# Fitting a nanobody to a Vallitalea head decoration protein

The surface this nanobody covers on its target, a head decoration protein from Vallitalea, is a patch of strands and loops where hydrophobic side chains lie among charged ones.

Target: MINLHNTIGEFVPDKLIADTQIPIRLEGIVLEKGQSVLKRGTLLGRKESDGLYKIVNKASSDGSQKPICVLTDDVDTGDDSAVKDVRTTAYLSGVFNQNALIIEGNGEPVDFKEELRDRSIYLENTK

Starting nanobody: QVQLVESGGGLVQPGGRLRLSCAASGFTFSIDLMQWYRQSPGTERELVAAISLYGDFIDYGDSVKGRFTISRDNAKTTVYLEMNSLKPEDTATYYCSALTPYRKYWGRGTQVTVSS

Folding the sequences together gives this model.
């Protein structure tokens, strides 16, 4: 993959939060181990079987395919040898730049726009 | 310029207590969440405690629940971590962080050593 817009040494501002007029709500969550580094802005779904959180992938069938919150921080959940799930925080509501959100697999975060809106998570297309 | 300065670390015996402070300065925008993280050599950095701007959300890592208390003084833009019943496994560098709408800021860390 070639990324023609990155330059050596250029700072790329964090633009995840698009608007601060709507109150942001936060919650503590536990990420399932073994998902490598998950980045701030990752859409997360919750597994029905144990309540652990995973990056949203439309192909999943364990409940985590449905986004319910947005990861607040970069978190290293470890590789295949990881032994411990990782406690962190997530945004439960707010107005987010859809271009800064992250999912795994096929599709785009905007595909979940209506589902997220029902949870008071609003997507904007900001530059 | 934005600055986070931790203080209060040191050497303490098992069962002892310490109070960490993190003073924030230079912020011109809201700090949604103040957090304490810790890291020992060879381990991953882990969340110890978090407190929201108005204190309506507070969370703790499983290994410190009941022993540590986070609090926040918004007038002084300072967050505190009261650490009681300290154990050798609490030995780590403790980092303050400030989560804002735009990015996360980190302090330089303060060392806590619990001697056996």
């Amino acid at each position: 993959m070639i990324n023609l817009h990155n330059t050596i040494g250029e700072f790329v501002p964090d633009k995840l939060i698009a608007d601060t007029q709507i109150p942001i709500r936060l919650e503590g969550i536990v990420l399932e181990k073994g998902q490598s580094v998950l980045k701030r802005g990752t859409l997360l779904g919750r597994k029905e079987s144990d309540g652990l959180y995973k990056i949203v992938n439309k192909a999943s069938s364990d409940g985590s395919q449905k986004p319910i919150c947005v990861l607040t921080d970069d978190v290293d959940t470890g590789d295949d040898s990881a032994v411990k799930d990782v406690r962190t925080t997530a945004y439960l509501s707010g107005v987010f730049n859809q271009n800064a959100l992250i999912i795994e697999g096929n599709g785009e975060p905007v595909d979940f726009k209506e589902e997220l809106r029902d949870r008071s998570i609003y997507l904007e297309n900001t530059k | 310029q934005v600055q986070l300065v931790e203080s209060g670390g040191g050497l303490v015996q098992p069962g002892g207590r310490l109070r960490l402070s993190c003073a924030a300065s230079g912020f011109t925008f809201s700090i949604d969440l103040m957090q304490w993280y810790r890291q020992s050599p060879g381990t991953e950095r882990e969340l110890v405690a978090a407190i929201s701007l108005y204190g309506d959300f507070i969370d703790y890592g499983d290994s410190v629940k009941g022993r540590f208390t986070i609090s926040r003084d918004n007038a002084k833009t300072t967050v505190y971590l009261e650490m009681n019943s300290l154990k050798p496994e609490d030995t780590a560098t403790y980092y303050c962080s400030a989560l804002t709408p735009y990015r996360k800021y980190w302090g330089r860390g303060t060392q806590v050593t619990v001697s056996s």

Numbering runs sequentially along each chain, not by an antibody scheme. Initially, the binder's L33 and F57 lay against target L26 and T89, its D59 and D62 paired with target R87, and its CDR3 loop reached target I17, T20, R40 and D73.

All structures and binding effects here are computed, not measured. Each variant was compared with its parent, the best design up to that point.

## 1. L99→W

L99→W was predicted to lower affinity sharply. In CDR3, leucine had rested against target T72 and Y91. With tryptophan, no reliable complex emerged, perhaps because the larger ring did not fit these surroundings.

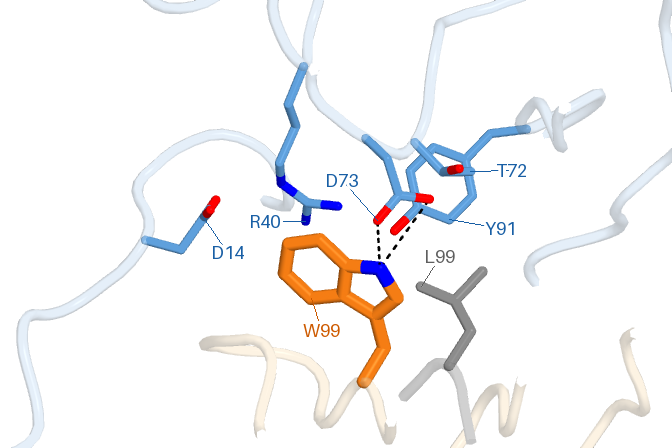
L99→W near target D14, R40, T72, D73 and Y91, with the old side chain gray, the new one orange and target residues blue. In every panel, a dashed line is a polar contact in that particular model; some don't hold up in repeat predictions, and the text doesn't count them.

## 2. D32→I, L99→W and Y105→A

This variant was predicted to bind far more strongly and became the parent. In CDR1, D32 had only grazed target I24 and L26, whereas isoleucine settled against I24, a natural hydrophobic partner. In CDR3, W99 lay against target D14, R40 and D73 and hydrogen-bonded to D73. A105 brushed target E10, where tyrosine had made no lasting contact.

The binder also shifted: its Q35 gained hydrogen bonds to target D73 and T89, while its P101 lost a backbone bond to R40. Since tryptophan alone had fared badly, it apparently needed one or both companions, but their contributions cannot be separated.

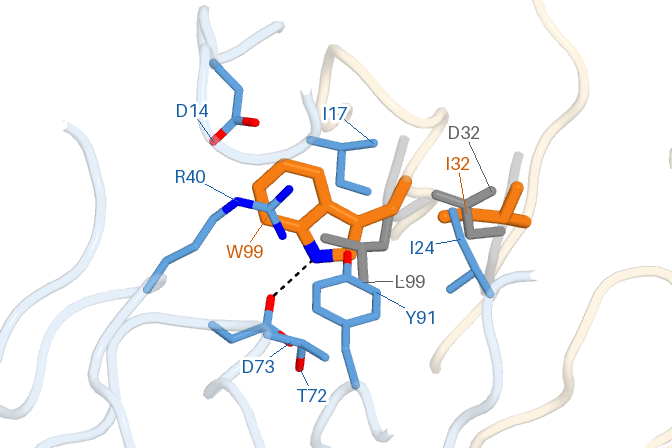
L99→W and D32→I near target D14, I17, I24, R40, T72, D73 and Y91, with the old binder laid onto the new pose.

## 3. K104→V

With K104→V, predicted binding was much looser. This CDR3 lysine had formed a salt bridge with target D73. Short, uncharged valine cannot do that, which may explain why the variant found no dependable placement.

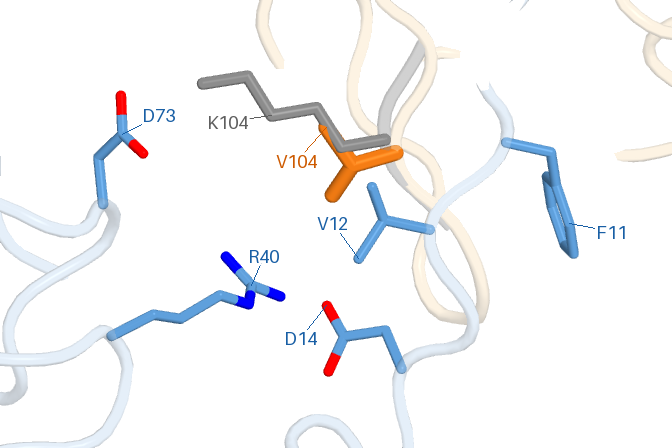
K104→V near target F11, V12, D14, R40 and D73.

## 4. Q35→D, S52→G and D59→I

When these replacements were introduced, the modelled complex was far weaker, and its geometry uncertain. Binder Q35 had hydrogen-bonded to target D73 and T89. In CDR2, S52 had skimmed target L26, while D59 had touched G28 and paired with R87. An aspartate beside D73 could be repelled, and isoleucine cannot form a salt bridge, but no single replacement can be blamed.

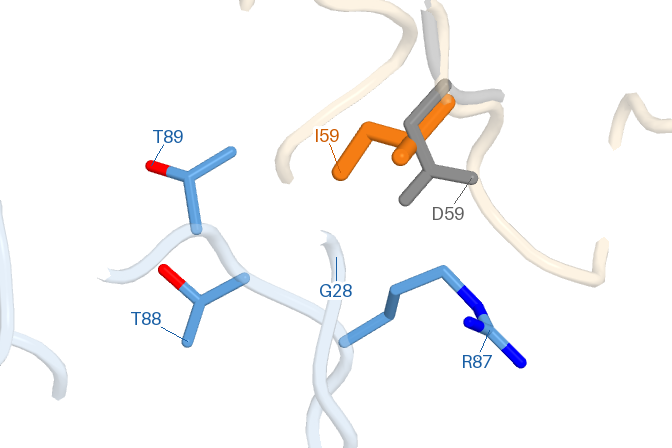
D59→I near target G28, R87, T88 and T89.

## 5. L33→E

The model suggested that L33→E greatly hindered recognition. The CDR1 leucine had nestled against target L26 and T72, and the glutamate variant could not be placed with confidence. Burying a charge against L26 was probably costly.

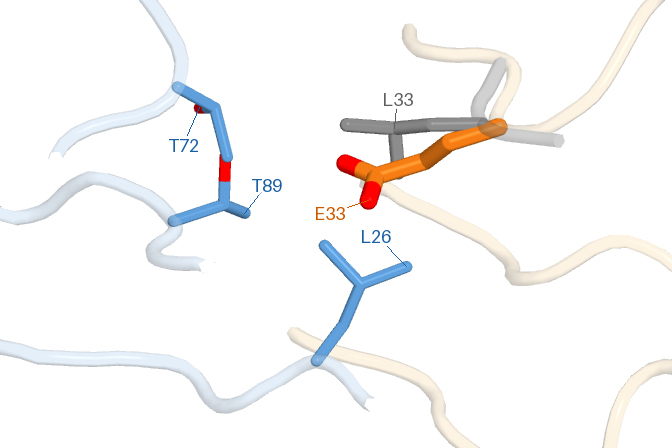
L33→E near target L26, T72 and T89, with the variant laid onto the parent's pose.

## 6. Q35→Y

Q35→Y produced much looser predicted binding. Tyrosine kept this CDR1 position's hydrogen bonds to target D73 and T89 and added one to T72, so the contacts do not explain the loss. The rigid ring may have been too bulky.

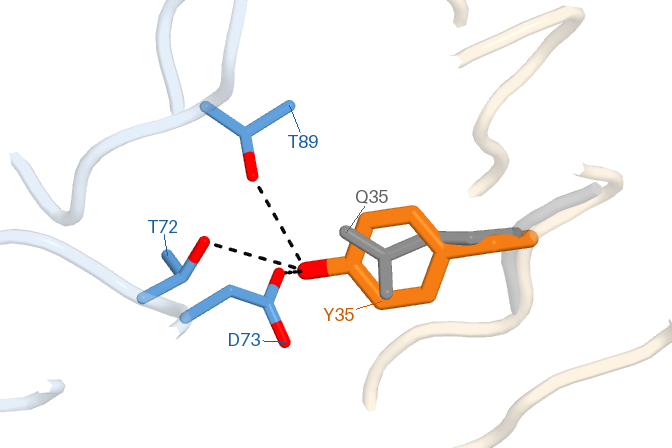
Q35→Y near target T72, D73 and T89.

## 7. R103→G

R103→G was rated affinity-enhancing by the prediction and was carried forward. The CDR3 arginine had leaned on target F11. Glycine only brushed the stretch from F11 to D14, and binder P101 lost contact with target I17. Those changes offer no obvious gain, though a more flexible backbone may have helped the loop lie along the target's strand.

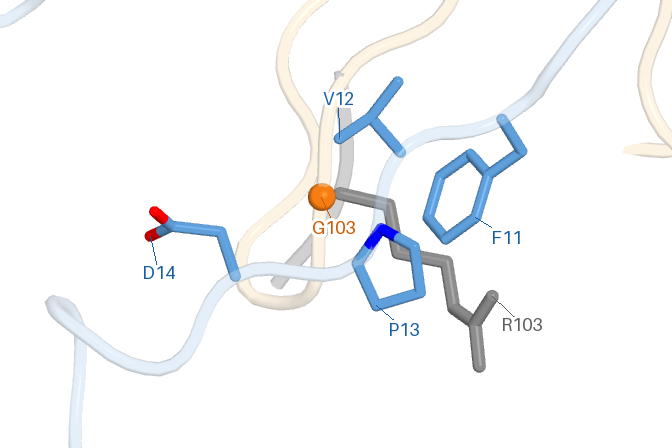
R103→G near target F11, V12, P13 and D14.

## 8. P101→R

This variant was computed to bind more strongly and became the new parent. Like proline, R101 in CDR3 rested on target T20, but it also hydrogen-bonded to the backbone of A18. Proline has no hydrogen-bond donor, so this bond plausibly helped, even as binder V2 lost contact with target F11.

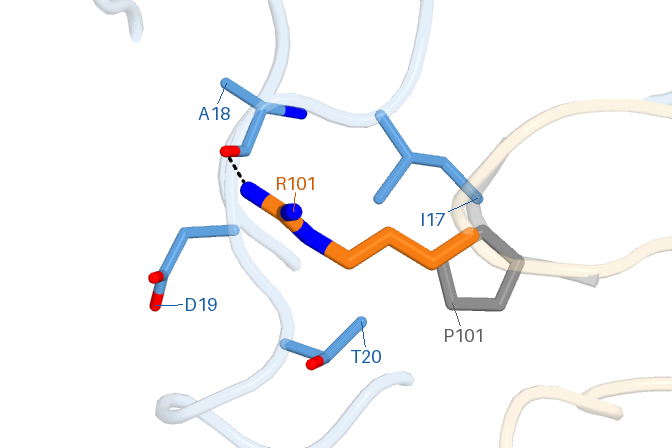
P101→R near target I17, A18, D19 and T20.

## 9. K104→Q

The K104→Q variant was expected to bind much less tightly. In the parent, K104 combined its salt bridge to target D73 with a backbone-to-backbone hydrogen bond to V12. Glutamine is polar and fairly long, yet gave no credible complex, suggesting that the charge mattered.

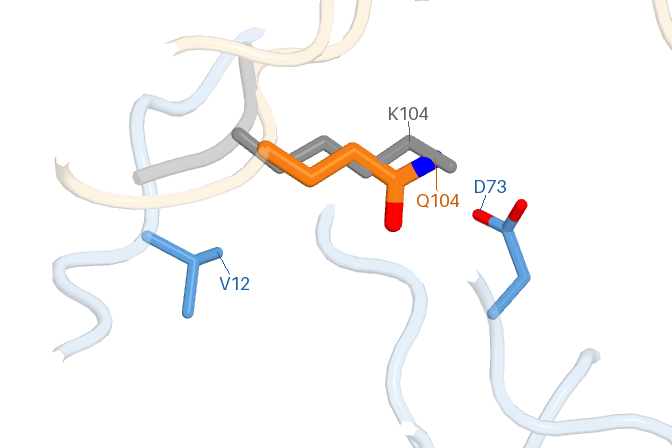
K104→Q near target V12 and D73, with the variant laid onto the parent's pose.

## 10. S52→R

With S52→R, the predicted complex was far weaker. Where the CDR2 serine had grazed target L26, arginine pressed against it and hydrogen-bonded to the backbone of I24. However, binder Q35 lost its bond to target T89, and binder F57 and D59 lost contact with G28. The long side chain may have displaced its neighbors.

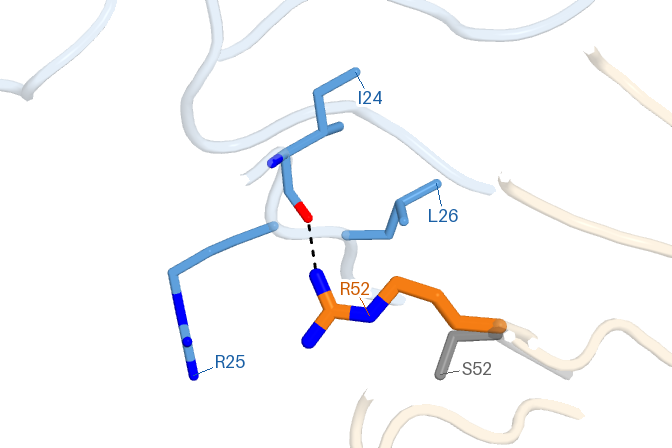
S52→R near target I24, R25 and L26.

## 11. A50→V, L53→R and Y102→E

The model suggested that this combination hindered recognition. In CDR2, position 50 still only skimmed target T89, and position 53 still had no stable partner. In CDR3, E102 kept tyrosine's backbone bond to target D14 and added contact with F11. Elsewhere, binder Q35, L47 and D59 lost contacts with target T89, T88 and G28, respectively. Those losses may explain the decline, but cannot be traced to one replacement.

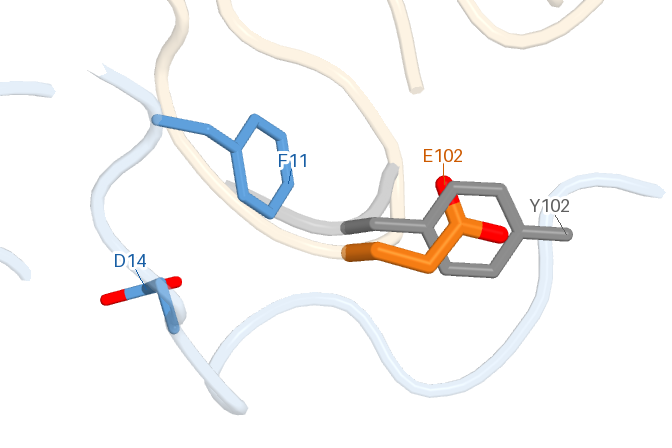
Y102→E near target F11 and D14.

## 12. L33→F

L33→F gave much looser computed binding. Leucine's contact in this parent was target L26. Phenylalanine kept it and reached T72 and Y91 too, while binder F57 lost contact with G28. Together with the glutamate result, this suggests that the site needs the right size as well as hydrophobicity.

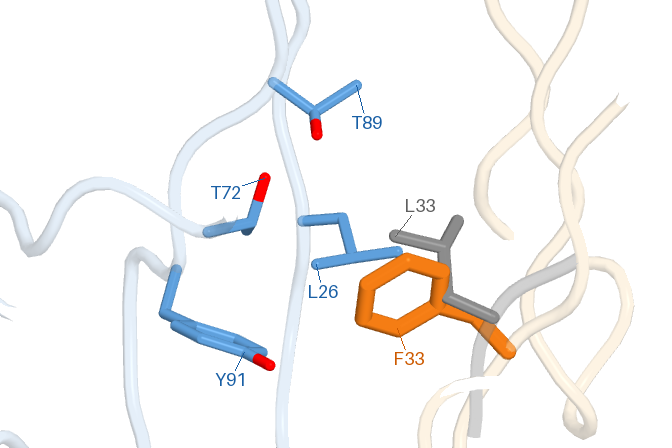
L33→F near target L26, T72, T89 and Y91.

## 13. K104→T

K104→T was predicted to lower affinity steeply. No trustworthy arrangement replaced the one in which lysine engaged target V12 and D73. Threonine, like valine and glutamine, is neutral, again pointing to the salt bridge.

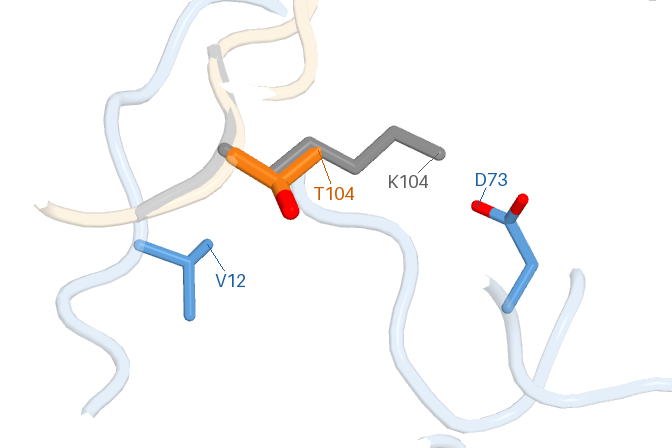
K104→T near target V12 and D73, with the variant laid onto the parent's pose.

## 14. D59→Y

This variant was predicted to bind about as strongly as the parent, which was retained. Tyrosine gave up the CDR2 aspartate's contact with target G28 and salt bridge to R87. Instead, it hydrogen-bonded to R87's backbone and lay against R87, T88 and T89. Binder Q35, L47 and F57 also lost contacts, so gains and losses apparently balanced.

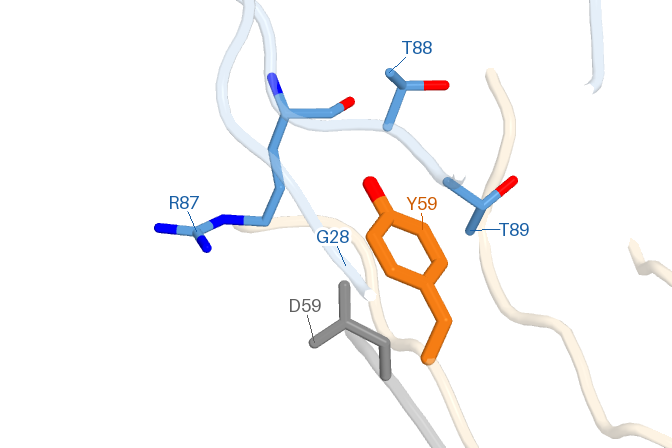
D59→Y near target G28, R87, T88 and T89.

## 15. F57→R, R101→K and Y102→G

This variant was expected to bind far less tightly, and its position on the target was unresolved. In CDR2, F57 had covered target L26, E27, G28 and T89. In CDR3, R101 had engaged target A18 and T20, and Y102 the backbone of D14. Losing the F57 ring is a plausible cause, but the CDR3 replacements could also be responsible.

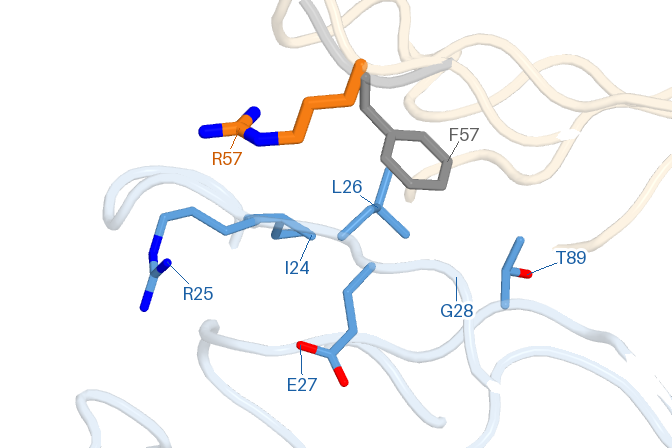
F57→R near target I24, R25, L26, E27, G28 and T89, with the variant laid onto the parent's pose.

## What this target wants

The best design was variant 8, carrying D32→I, L99→W, P101→R, R103→G and Y105→A. It had a confidently modelled interface and was predicted to bind far better than the starting nanobody.

Final nanobody: QVQLVESGGGLVQPGGRLRLSCAASGFTFSIILMQWYRQSPGTERELVAAISLYGDFIDYGDSVKGRFTISRDNAKTTVYLEMNSLKPEDTATYYCSAWTRYGKAWGRGTQVTVSS

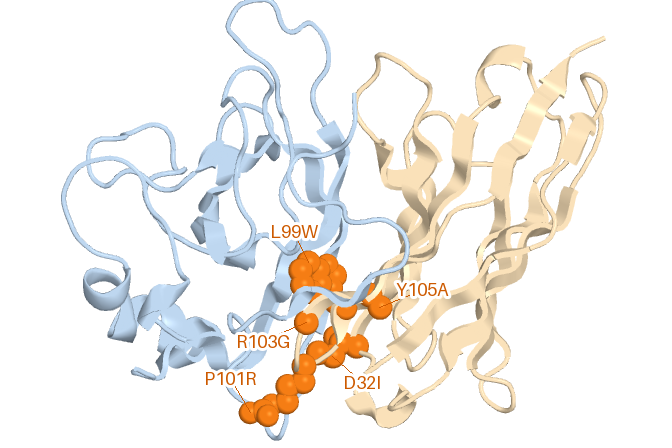
The final complex, with the target pale blue, the binder pale orange and side chains that differ from the start as orange spheres.

The predictions favor surrounding target D73 with a positive charge from binder K104 and hydrogen bonds from Q35, Y37 and W99. The tryptophan was favored only after I32 and A105 accompanied it. Around target I24 and L26, the preferred design offers hydrophobic side chains: I32, a moderately sized L33 and the ring of F57.

Along target G9 to D14, binder residues 102, 104, 106 and 107 pair backbone to backbone, with glycine preferred over arginine at 103. Arginine is favored over proline at 101, where it reaches target A18. Facing target R87, binder position 59 accepts aspartate or tyrosine.

The predictions argue against neutralizing binder position 104, putting an acid or a ring at 33, or introducing tyrosine at 35 or arginine at 52, even when the bulkier side chain adds contacts.